Reshaping a minibinder for a BON domain-containing protein

The target, a BON domain-containing protein from Nitrososphaerota, or possibly one domain of it: MLTVIKKHSNFNKILLIFFTFINKFHHLRIMTTMIQVNLEVGNVDSAEEWTNEIVNVYADMEISDVSISGNKISFKAGLSGMDDTTGDDIKLKIDEYATMSDVEIKNISC

The starting binder, a 78-residue minibinder: SDLERIRRRTEGHPKAQRHYAVLKRNVDERRRNAGRPPSAAVIQFFATLHEKMAERFPDVLSEEDLDVIAAIIARVLA

The binder's second and third helices face a mostly helical site on the target, spanning Glu53 to Asp60 and Leu92 to Asp102. Every structure and binding outcome here is computed, not measured. Each design is made from the best design so far and compared with it.

In the starting binder, Asn26 hydrogen-bonds to the target's Glu96. Does binding rise after N26K?

Prediction: No, it falls, and the binder cannot be placed reliably. Lysine could in principle pair with glutamate, so its length may be the difficulty. Asn26 stays.

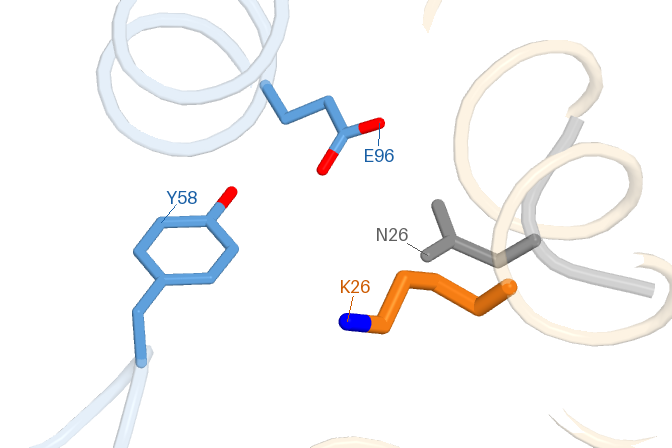
N26K beside the target's Tyr58 and Glu96, with the old side chain gray, the new one orange and target residues blue. Each close-up shows one of several predicted models, with close polar atoms joined by dashes; only those that persist from model to model count as bonds in the text.

The binder's His19 rests against the target's Thr99, Val22 against Glu96 and Thr99, and Gln44 grazes the target's Asn56. How does H19E/V22N/Q44R fare?

Prediction: It fares worse, with no dependable arrangement, and is dropped. Glutamate may be unwelcome near an acidic surface, and asparagine gives up valine's nonpolar contact, but we cannot separate the changes.

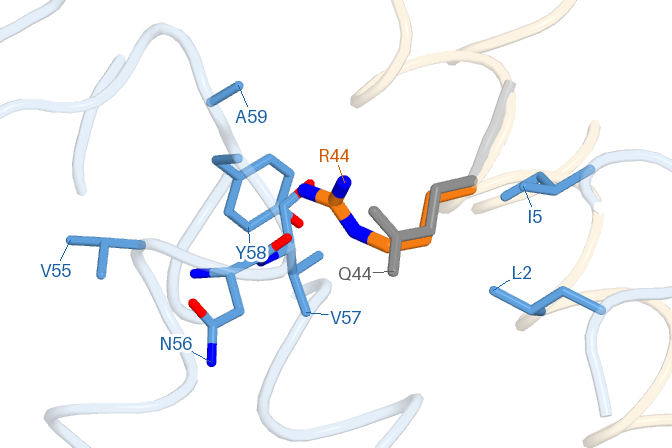
Q44R laid onto the earlier pose, near target residues including Asn56, Val57 and Tyr58.

Besides Asn26 at the target's Glu96, consider the binder's Thr48, touching the target's Met100, and Ala47, without a lasting contact. Would binding be better or worse after N26D/A47K/T48S?

Prediction: Worse, and the placement is uncertain. Aspartate would put a negative charge beside Glu96, a plausible cause, though the other changes may contribute. The starting binder stands.

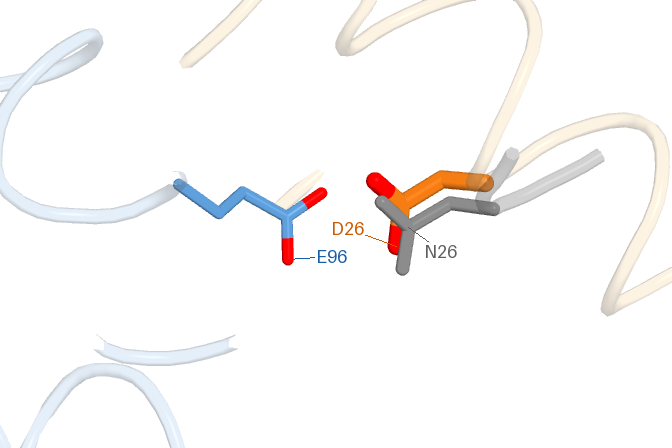
N26D beside the target's Glu96.

The binder's His19, on the second helix, leans on the target's Thr99. Is H19S an improvement?

Prediction: Yes, a large improvement. Ser19 only brushes Thr99, but the binder shifts, and its Arg56 now presses against the target's Met100 and Asp102, forming a salt bridge with the latter. Removing the bulky ring probably lets the helices settle more favorably. We carry H19S forward.

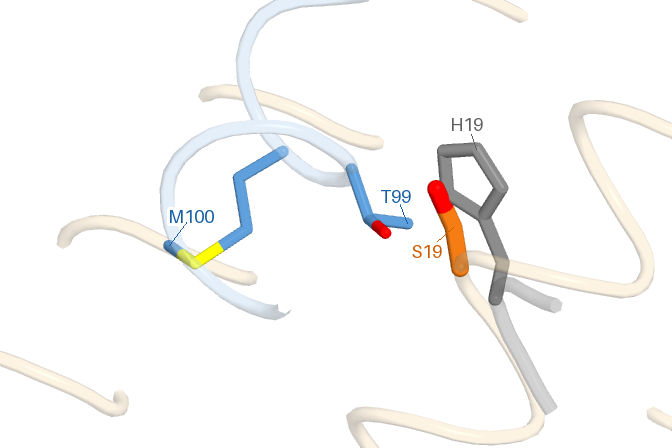
H19S beside the target's Thr99 and Met100.

The binder's Arg25 touches the target's Leu92 and forms a salt bridge with Glu96, close to the like-charged Lys93. Its Thr48 touches the target's Tyr58 and Met100, and its Leu49 also meets Met100. Does R25K/T48I/L49E compromise binding?

Prediction: Yes, severely, and no convincing complex emerges. A charge against nonpolar methionine is one suspect, but all three changes disturb the interface. We keep none.

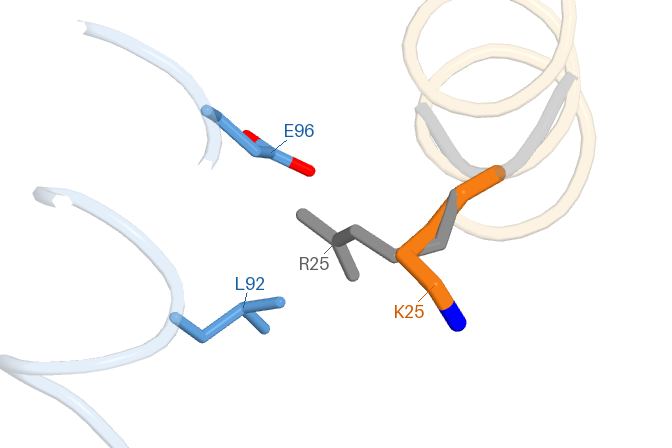
R25K laid onto the earlier pose, beside the target's Leu92 and Glu96.

The binder's Arg18 skims the target's Thr99, while its Lys24 and Met53 have no steady partners. How does R18K/K24R/M53F alter recognition of the target?

Prediction: Recognition improves greatly. Lys18 still skims Thr99 and Arg24 stays clear, but Phe53 reaches the target's Met100. The binder shifts, bringing Ser19 and Val22 against Met100 too. Its Thr48 leaves Met100, and its Phe45 trades Glu96 and Met100 for the target's Tyr58. Aromatic rings suit methionine, so Phe53 is a likely contributor, though it is not tested alone. All three changes go forward.

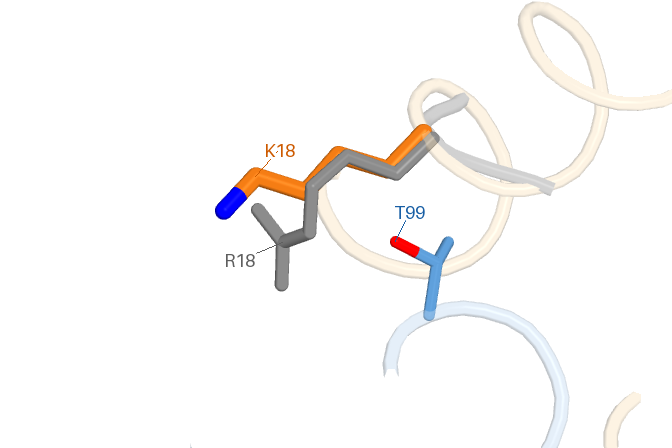
R18K near the target's Thr99, with the old binder laid onto the new pose.

The binder's Ser19 now touches the target's Met100, Arg25 still meets Leu92 and Glu96, and the binder's Glu63 has no regular contact. Does binding rise after S19H/R25Y/E63N?

Prediction: No, it falls sharply. Tyr25 keeps Leu92 but loses the salt bridge. His19 touches Met100, and Phe45 returns there as Phe53 leaves. Both the lost charge pair and the restored bulk could matter, and we discard the design.

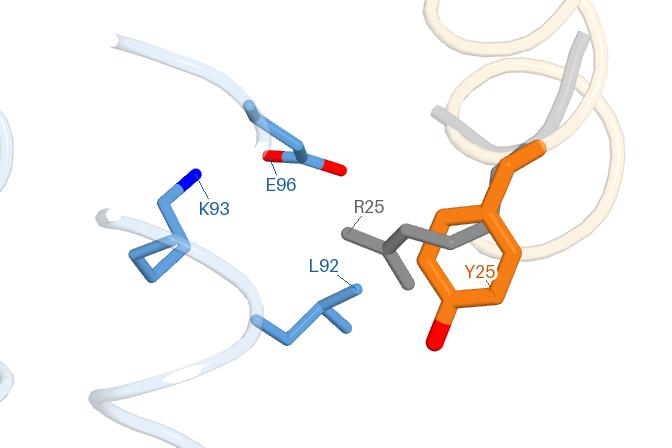
R25Y beside the target's Leu92, Lys93 and Glu96.

The binder's Glu63, on the fourth helix, makes no sustained contact with the target. How does E63P fare?

Prediction: It fares about equally. Proline makes no contact either, and is perhaps tolerated because it lies near the start of the helix. We keep Glu63.

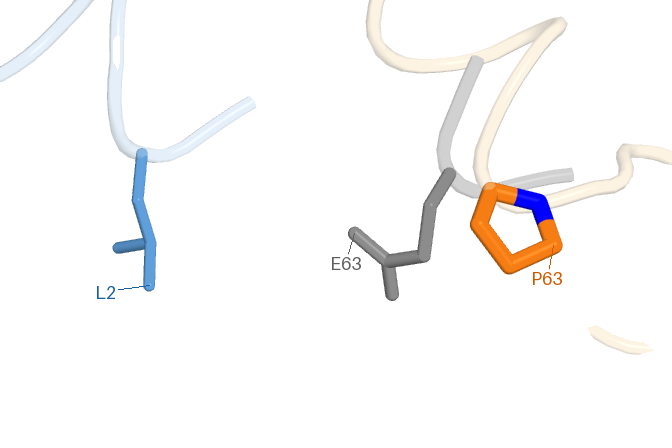
E63P with the target's Leu2.

The binder's Ala74, further along that helix, also lacks a steady partner. Would binding be better or worse after A74I?

Prediction: Worse. Ile74 reaches the target's Phe11, outside the main site, and the binder moves. The new contact may come at the expense of the existing fit, so Ala74 stays.

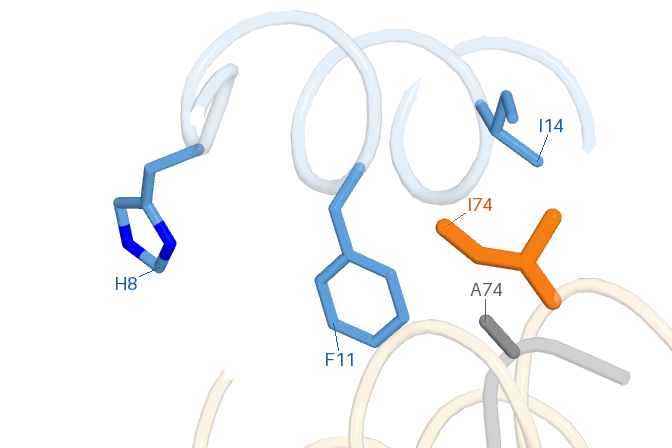
A74I near the target's His8, Phe11 and Ile14.

The binder's Asn26 still hydrogen-bonds to the target's Glu96. Is N26T an improvement?

Prediction: No, a large step backward. Thr26 makes no lasting contact, and as the binder shifts, Phe45 loses the target's Asp60 and Thr48 loses its hydrogen bond to the target's Val57 backbone. With lysine, aspartate and threonine all faring worse, asparagine's neutral amide seems to offer the reach and hydrogen bonding this position needs. We retain it.

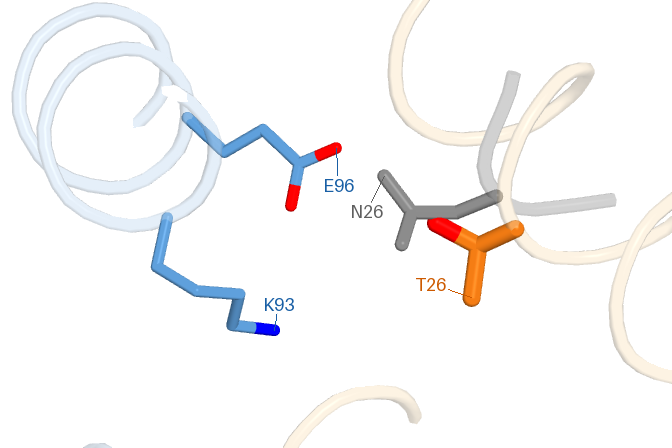
N26T beside the target's Lys93 and Glu96.

The binder's Lys15 lies against the target's Asp102 and forms a salt bridge with it, while Pro37 and Ala70 have no stable contacts. Does K15L/P37A/A70G compromise binding?

Prediction: Yes, it does. Leu15 still touches Asp102 but cannot pair with its charge. That may explain the loss, although the other changes could loosen the binder's fold. The design is set aside.

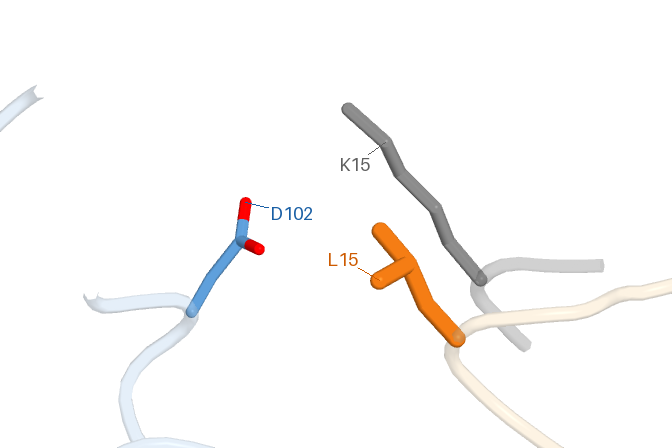
K15L beside the target's Asp102.

The binder's Leu49, on the third helix, sits against the target's Met100. How does L49D alter recognition?

Prediction: Recognition worsens greatly. Asp49 still touches Met100, but the binder shifts. Gln44 and Thr48 lose their hydrogen bonds to the target's Val57 backbone, and Phe45 loses the target's Tyr97. Burying a charge against methionine is probably costly, which also fits the earlier design containing glutamate here. Leu49 stays.

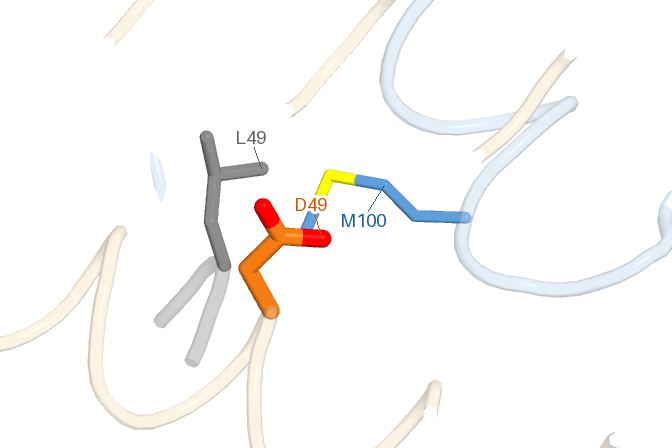
L49D beside the target's Met100.

The binder's Glu11, in a loop, and Val42 and Val68, in helices, have no steady target contacts. Does binding rise after E11A/V42T/V68T?

Prediction: Yes, it rises. The new residues make no steady contacts either, so the interface does not explain the gain, and no single change can take credit. This becomes the best design so far.

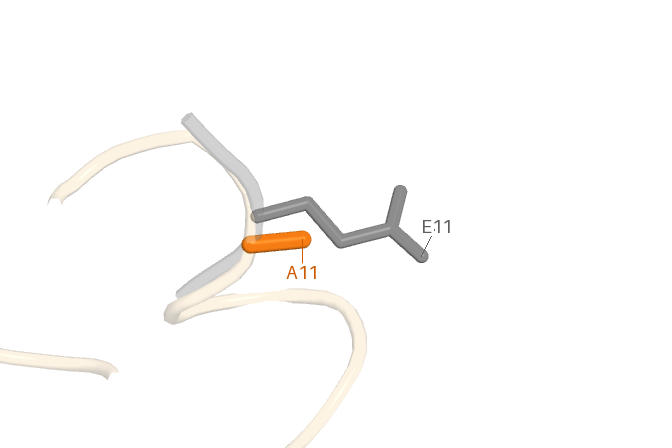
E11A, with no target residue close enough to be drawn.

The binder's Ala41 touches the target's Asp60, and its Phe45 nestles against Tyr58, Asp60 and Tyr97. Its Lys52 touches the target's Met100 and forms a salt bridge with the target's Glu53. How does A41G/F45N/K52P fare?

Prediction: It fares much worse, with no reliable placement. The aromatic ring and the charge are both gone, and glycine and proline tend to destabilize helices. Any of these could be responsible, and none is kept.

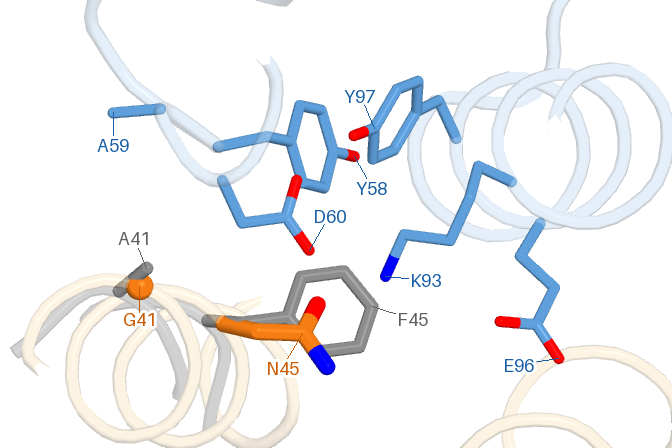
F45N and A41G laid onto the earlier pose, near target residues including Tyr58, Asp60 and Tyr97.

Return to the binder's Lys15, which both lies against the target's Asp102 and pairs with its charge. Would binding be better or worse after K15R?

Prediction: Much worse. Arg15 keeps the salt bridge but loses the close fit, a small difference for so large a drop. Leucine kept only the fit, so lysine may be favored for supplying both. Lys15 stays.

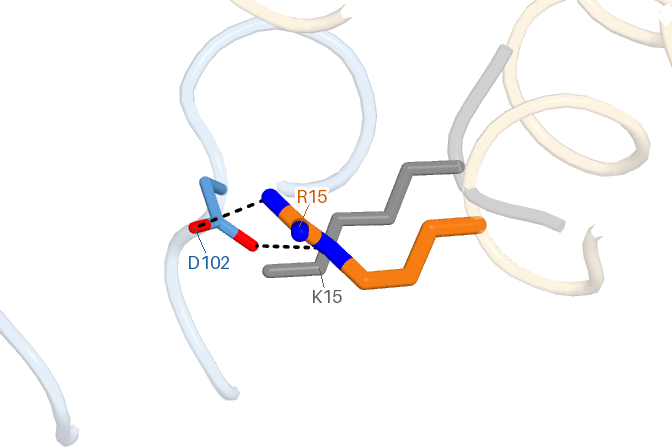
K15R beside the target's Asp102.

The binder's Ser39 lies in a loop without a steady partner. Its Phe45 meets the target's Tyr58, Asp60 and Tyr97, and its Lys52 the target's Glu53 and Met100. Is S39D/F45R/K52R an improvement?

Prediction: No, a large step backward, with no trustworthy complex. Arginine may be a poor substitute for a nonpolar ring among tyrosines, though Phe45 is never changed alone. These changes are dropped.

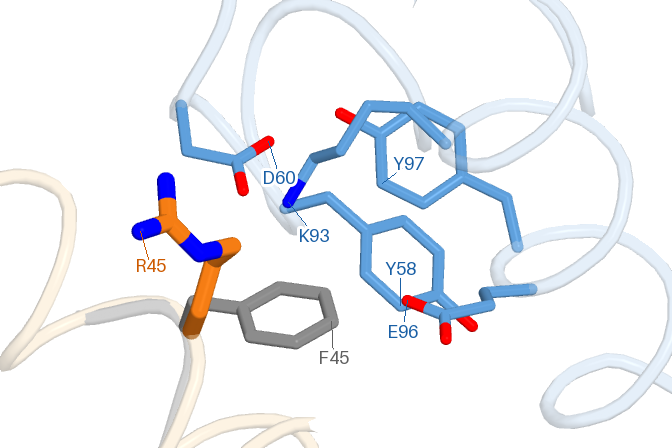
F45R laid onto the earlier pose, near target residues including Tyr58, Asp60 and Tyr97.

The best design overall carries E11A/R18K/H19S/K24R/V42T/M53F/V68T. It is predicted to bind far better than the starting binder, with a confidently modelled interface.

Its sequence: SDLERIRRRTAGHPKAQKSYAVLRRNVDERRRNAGRPPSAATIQFFATLHEKFAERFPDVLSEEDLDTIAAIIARVLA

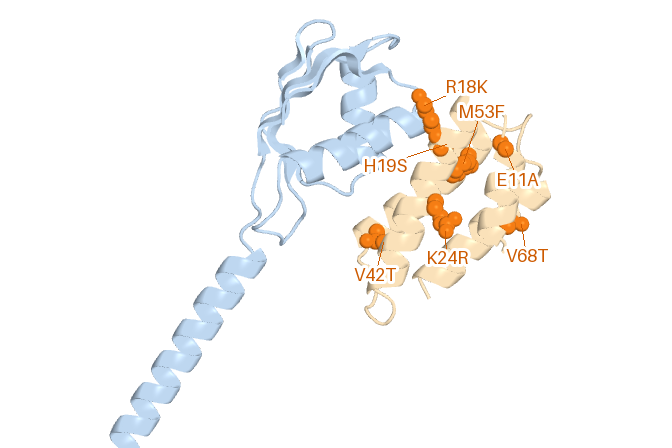
The final complex, target pale blue and binder pale orange, with side chains that differ from the start as orange spheres.

What does this target want? The predictions favor a largely nonpolar surround for its Met100, supplied by the binder's Val22, Leu49 and Phe53, with a small serine at 19. They favor keeping the binder's aromatic Phe45 against the target's Tyr58 and Tyr97, and the polar Gln44 and Thr48 bonded to the target's Val57 backbone.

The target's acidic residues take specific partners in the modelled complex. Its Glu96 pairs with the binder's Arg25 and Asn26, its Asp102 with the binder's Lys15 and Arg56, and its Glu53 with the binder's Lys52. The clearest predicted warnings, from single changes, are against histidine at binder position 19, aspartate at 49, lysine or threonine at 26, arginine at 15 and isoleucine at 74. Designs combining changes also suggest leaving Arg25, Phe45 and Lys52 alone.